# Mutating a nanobody against a Sel1 repeat protein

The target was a Sel1 repeat-containing protein from Butyrivibrio.

Target sequence: MDIQKKQKLLDLIDKAGKGSIEAAEEIAMAYFTGSLEGKKNLVKAKKWASYAAKHGSENAADILKKLS

Starting nanobody, numbered sequentially: DVQLVESGGGLVQPGGSLRLSCAASGFTFSDYGMGWFRQAPGKEREFIGAIAAYEGFTYYAISERGRFTISRDNSKNTLYLQMNSLRPEDTAVYYCAAKEGNSGSFTDAEDYDYWGQGTLVTVSS

Computed backbone of the complex, before any changes:
């Protein structure tokens, strides 16, 4: 795993914990595509996308449609 | 080797539409994630949207909600940005970018390996 990609994911999680919906949808995309961990994690993608979609994220709603 | 060439920019009135093209060569087009970015004078490069490699899932910056559409035509090795309801604030140089596969952030310009030269869009009465 690339250390920079791991650090990016940790930074996004920190921002989302501070209330950033933009960070939450980025996390969902990263788990959905495997962009930061090198493999998909669809369980986490659904969890993060559900949270972001509740707060108005259209990107996350689109991810949820693909997961259903 | 790898080459990206944007086209379709120009002068358009507020409320108008433009379709930008990004012609790609030198790689297997469907294996690359692609993004659109723009840069207005005196501002940092701004993410517009991306299309993932392989199956082509699209992802947009929140500010572009419903006005812009990204698509790709693998038979023509071309990425498109359809822009509707244009405003003076959309005036910028528009860039396409490519990265291999889905690795790295789709929203960070630093994670894209190849860039076009840009095409200027001016929205003015």
């Amino acid at each position: 795993m690339d250390i920079q990609k791991k650090q990016k994911l940790l930074d996004l999680i920190d921002k989302a914990g501070k209330g950033s919906i933009e960070a939450a949808e980025e996390i969902a995309m990263a788990y959905f595509t495997g962009s930061l961990e090198g493999k998909k994690n669809l369980v986490k993608a659904k969890k993060w996308a559900s949270y972001a979609a509740k707060h108005g994220s259209e990107n996350a709603a689109d991810i949820l449609k693909k997961l259903s | 080797d790898v080459q990206l060439v944007e086209s379709g920019g120009g002068l358009v009135q507020p409320g108008g539409s433009l379709r930008l093209s990004c012609a790609a060569s030198g790689f297997t087009f469907s294996d690359y994630g692609m993004g659109w970015f723009r840069q207005a004078p005196g501002k940092e490069r701004e993410f517009i949207g991306a299309i993932a490699a392989y199956e082509g899932f699209t992802y947009y910056a929140i500010s572009e909600r419903g006005r812009f559409t990204i698509s790709r035509d693998n038979s023509k090795n071309t990425l498109y940005l359809q822009m509707n309801s244009l405003r003076p604030e959309d005036t910028a140089v528009y860039y396409c970018a490519a990265k291999e596969g889905n690795s790295g952030s789709f929203t960070d310009a630093e994670d894209y390996d190849y860039w076009g030269q840009g095409t200027l869009v001016t929205v003015s009465s």

All structures and binding changes described here came from computer predictions, not laboratory measurements.

Design 1. G104L, in the nanobody's CDR3 loop, was predicted to weaken binding greatly. The backbone of G104 had formed a hydrogen bond with the backbone of target S35, and with leucine the nanobody could no longer be placed reliably. Such a close approach of two backbones probably left little room for a side chain.

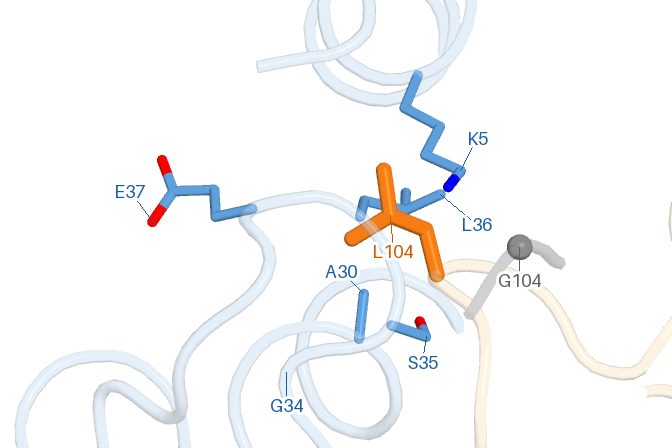
G104L overlaid on the earlier pose, with the old residue in gray, the new one in orange and target residues, including K5, S35 and L36, in blue. Each close-up shows one of several predicted models, with close polar atoms joined by dashes; the text follows the consensus of the predictions, so the two can differ.

Design 2. With D108E, also in CDR3, predicted binding was reduced relative to the start. D108 had made a salt bridge with target K8, whereas the mutant had no dependable binding geometry. Glutamate keeps the charge but reaches one carbon farther, so the placement of that charge may have mattered.

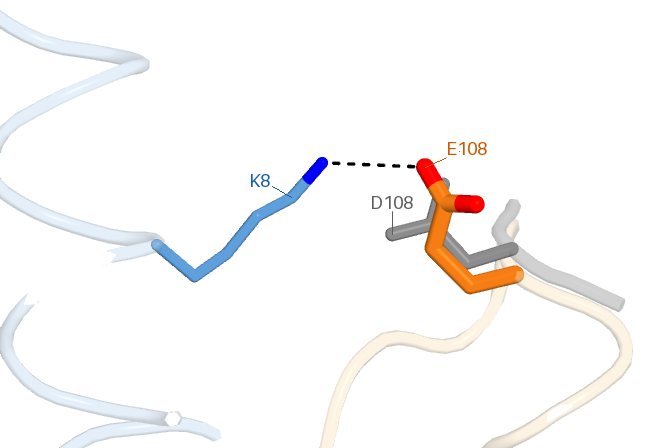
D108E beside target K8.

Design 3. The CDR2 mutation Y59H was predicted to impair binding. Y59 had hydrogen-bonded to target E25 and rested against E25, M29 and N59. The histidine version's position was uncertain, perhaps because the smaller ring could not span the same patch.

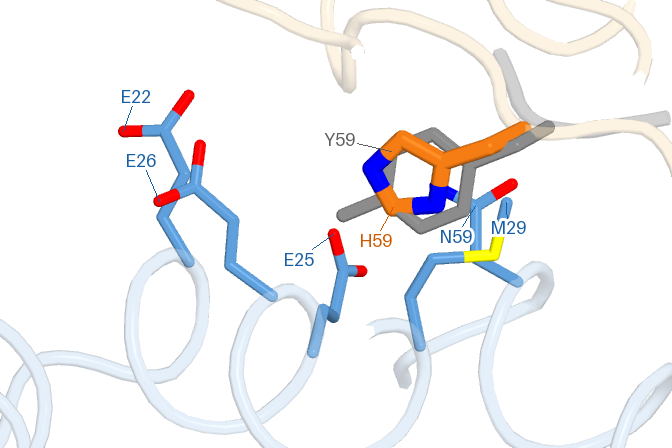
Y59H among target E22, E25, E26, M29 and N59.

Design 4. F57I, in CDR2, was predicted to strengthen binding greatly. F57 had lain against target M29, F32, D62, I63 and K66. Isoleucine kept all of these except D62, and nanobody Y59 gained a hydrogen bond to the backbone of target E26. A compact, branched side chain may have fitted this largely hydrophobic patch better and let its neighbor settle. This became the best design so far, and F57I was carried forward.

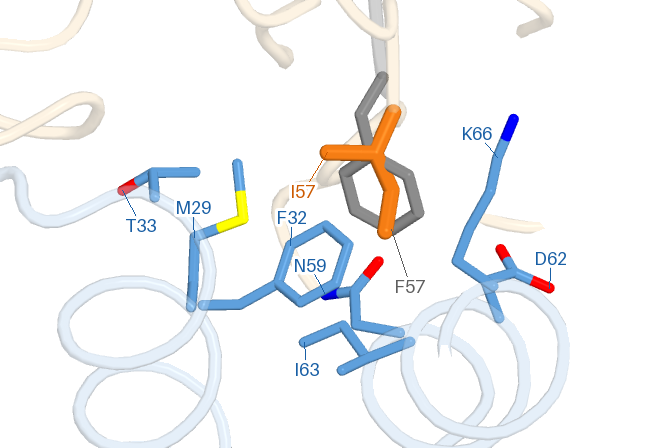
F57I with surrounding target residues, including M29, F32, D62, I63 and K66.

Design 5. Adding S103G in CDR3 sharply reduced predicted binding compared with F57I alone. The serine had formed a hydrogen bond with target K5, while glycine only grazed K5 and S35. Losing that bond was a likely cause, and glycine may also have loosened the loop.

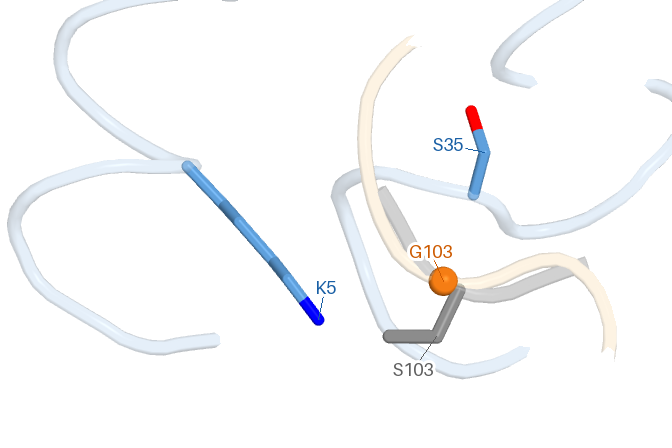
S103G near target K5 and S35.

Design 6. The CDR2 mutant G56D was expected to be a much weaker binder. G56 had no consistent contact with the target, and the mutant gave no trustworthy complex, so contacts did not explain the loss. The loop may have needed a backbone shape that glycine adopts easily.

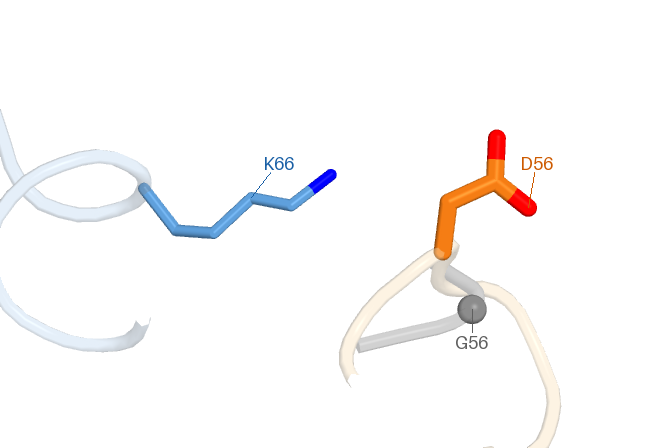
G56D superimposed on the earlier pose, with target K66.

Design 7. F106S, in CDR3, was predicted to be very harmful. The phenylalanine ring had sat against target M29, T33 and S35, and with serine no clear binding arrangement emerged. A small polar group presumably could not replace the ring's broad nonpolar surface.

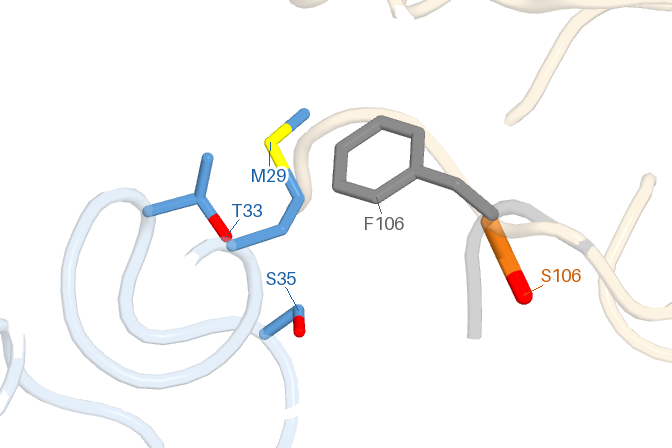
F106S laid over the earlier pose, beside target M29, T33 and S35.

Design 8. Predicted binding fell steeply with G104Y. Where glycine had allowed the backbone hydrogen bond to target S35, tyrosine left the nanobody's placement unresolved. As with leucine, a side chain here probably crowded the target or distorted CDR3.

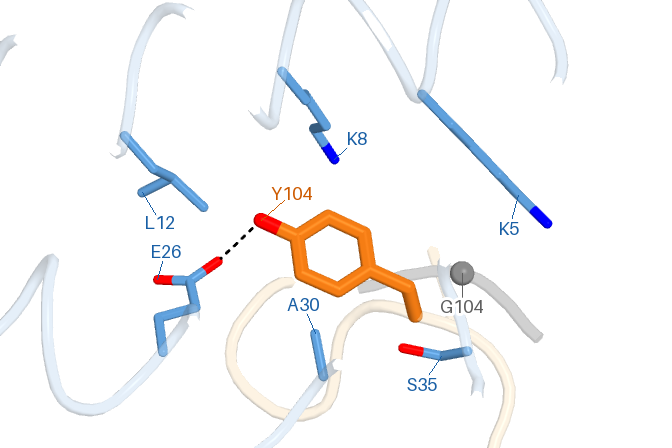
G104Y with target K5, K8, L12, E26, A30 and S35.

Design 9. S103V was predicted to impair binding severely. Valine has no hydroxyl to take over serine's hydrogen bond with target K5, and the mutant could not be positioned with confidence. Together with the glycine result, this suggested that the position needed a polar group as well as modest size.

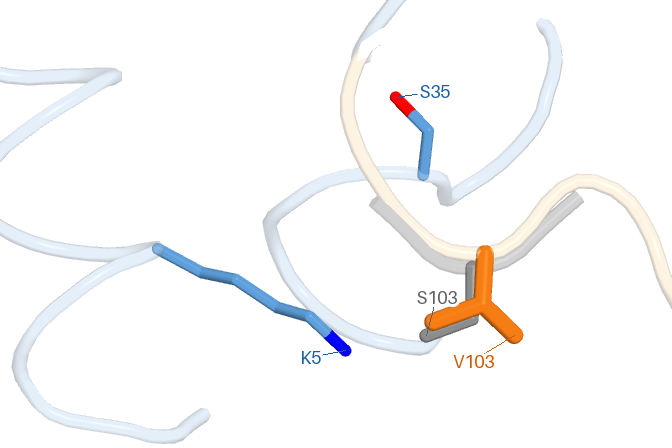
S103V overlaid on the earlier pose, near target K5 and S35.

Design 10. G104D was expected to give a far weaker binder than the best design so far. No reliable complex replaced the one in which G104 met the backbone of target S35, even though target K5 offered a positive charge nearby. Aliphatic, aromatic and acidic replacements had all fared badly, pointing to a need for glycine's tiny size or flexibility.

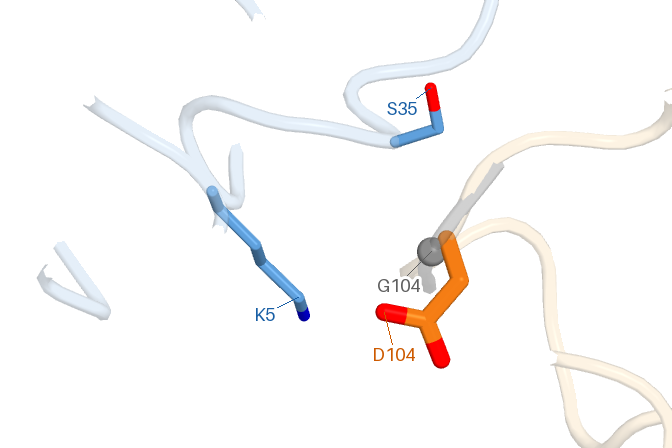
G104D beside target K5 and S35.

Design 11. Y59H, this time on the F57I background, was predicted to weaken binding greatly. Here Y59 had touched target E25, E26, M29 and N59 and hydrogen-bonded to the backbone of E26. Histidine again left the binding mode uncertain, plausibly because it lacks the reach of tyrosine's hydroxyl.

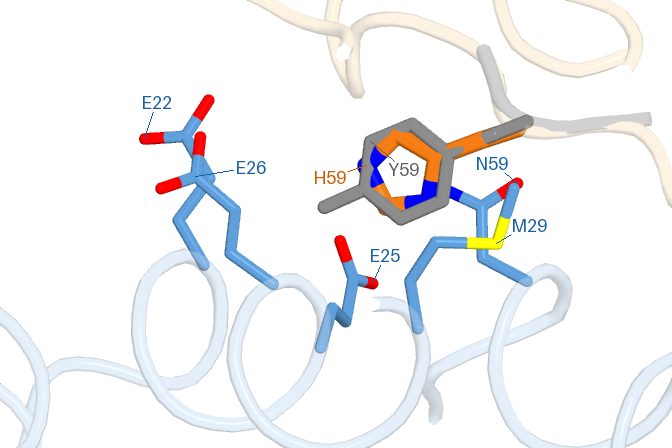
Y59H with target E22, E25, E26, M29 and N59 around it.

Design 12. With E55F in CDR2, predicted binding was much reduced. E55 had only brushed target F32, T33, K40 and K66, and the mutant had no well-defined placement. Such light contacts explained little, although an acid may have suited the neighborhood of two lysines better than a bulky hydrophobic ring.

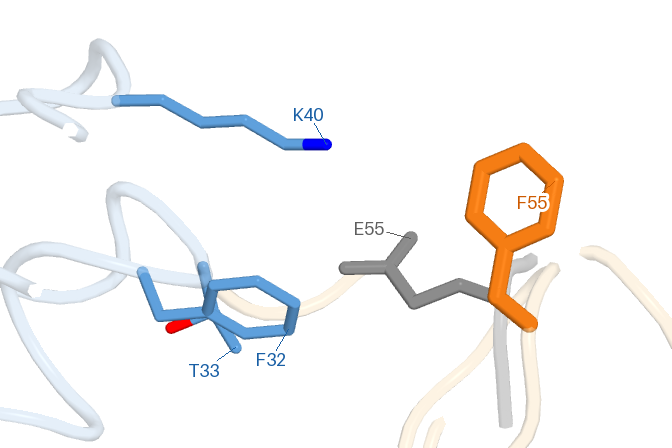
E55F superimposed on the earlier pose, with target F32, T33 and K40.

Design 13. Y59N was predicted to be highly harmful. Tyrosine had covered target E25, E26, M29 and N59 while bonding to the E26 backbone, but asparagine yielded no convincing complex. Both asparagine and histidine can form hydrogen bonds, so that ability seemed insufficient without tyrosine's length and large ring.

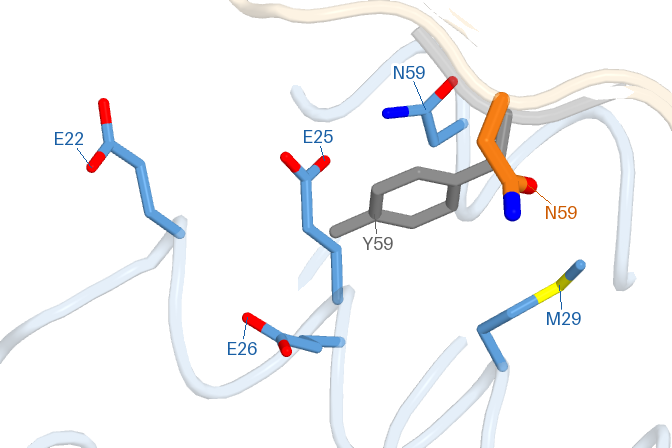
Y59N laid over the earlier pose, among target E22, E25, E26, M29 and N59.

Design 14. F106Y was predicted to weaken binding substantially. It added only a hydroxyl to the ring that had pressed against target M29, T33 and S35, yet the nanobody's position became unclear. The site may have lacked room or a partner for that group. Alongside F106S, this suggested a snug fit for a nonpolar ring.

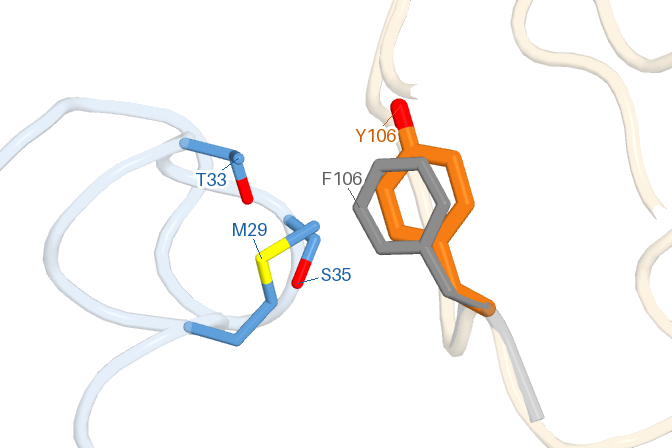
F106Y beside target M29, T33 and S35.

Design 15. E55D was predicted to improve binding. In place of glutamate's glancing contacts with target F32, T33, K40 and K66, aspartate made a hydrogen bond to K66 through its own backbone. The shorter acid may have let CDR2 sit more favorably while keeping a negative charge near the lysines. F57I+E55D became the best design so far.

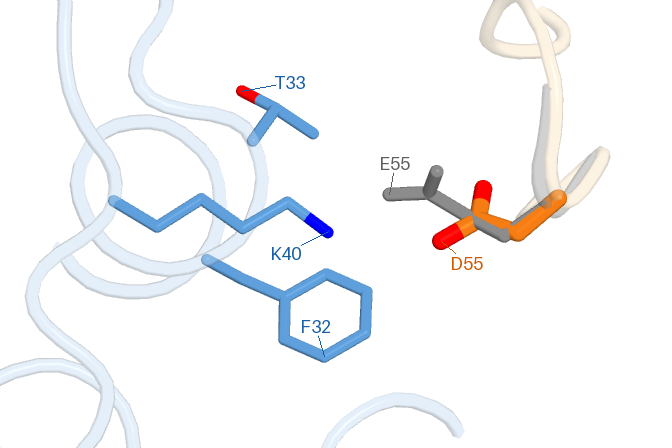
E55D near target F32, T33 and K40.

Design 16. G56D, added to F57I+E55D, greatly reduced predicted binding. Once again the glycine had no lasting target contact, and the aspartate version could not be placed dependably. Seeing this on both backgrounds supported a role for G56 in shaping CDR2, without establishing it.

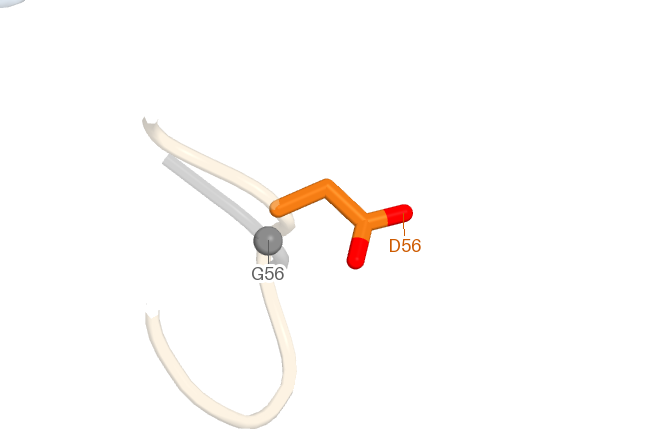
G56D, with no target residue close enough to be drawn.

The best design overall was design 15, carrying F57I+E55D. It was expected to be a much stronger binder than the starting nanobody, and its interface was predicted with moderate confidence.

Final sequence: DVQLVESGGGLVQPGGSLRLSCAASGFTFSDYGMGWFRQAPGKEREFIGAIAAYDGITYYAISERGRFTISRDNSKNTLYLQMNSLRPEDTAVYYCAAKEGNSGSFTDAEDYDYWGQGTLVTVSS

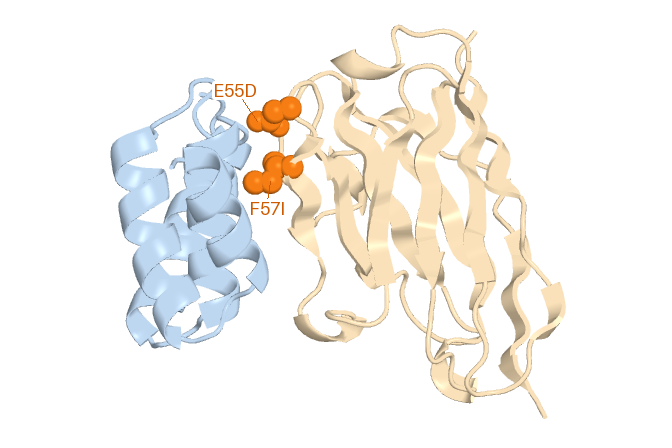
The whole final complex, with the target in pale blue, the nanobody in pale orange and the mutated side chains D55 and I57 as orange spheres.

For this target, the predictions favored a binder that covered the patch around target M29 with both CDR2 and CDR3. That meant a branched hydrophobic isoleucine at nanobody position 57, a nonpolar phenylalanine at 106, and a tyrosine at 59 long enough to hydrogen-bond with target E25 and E26.

Around that core, they favored short acids at nanobody positions 55 and 108, near target K66 and K8 respectively, serine at 103 for target K5, and glycine at 104 against the S35 backbone. Other contacts in the final model went untested by mutation: nanobody R65 formed a salt bridge with target E25, R65 and the Y60 backbone bonded to target N59, N102 rested on target T33, and S105 and T107 bonded to target E26.

The predictions argued against replacing the nanobody's glycines at 56 and 104, shortening Y59, removing the hydroxyl at 103, putting a polar group at 106, placing an aromatic ring at 55 or lengthening the acid at 108.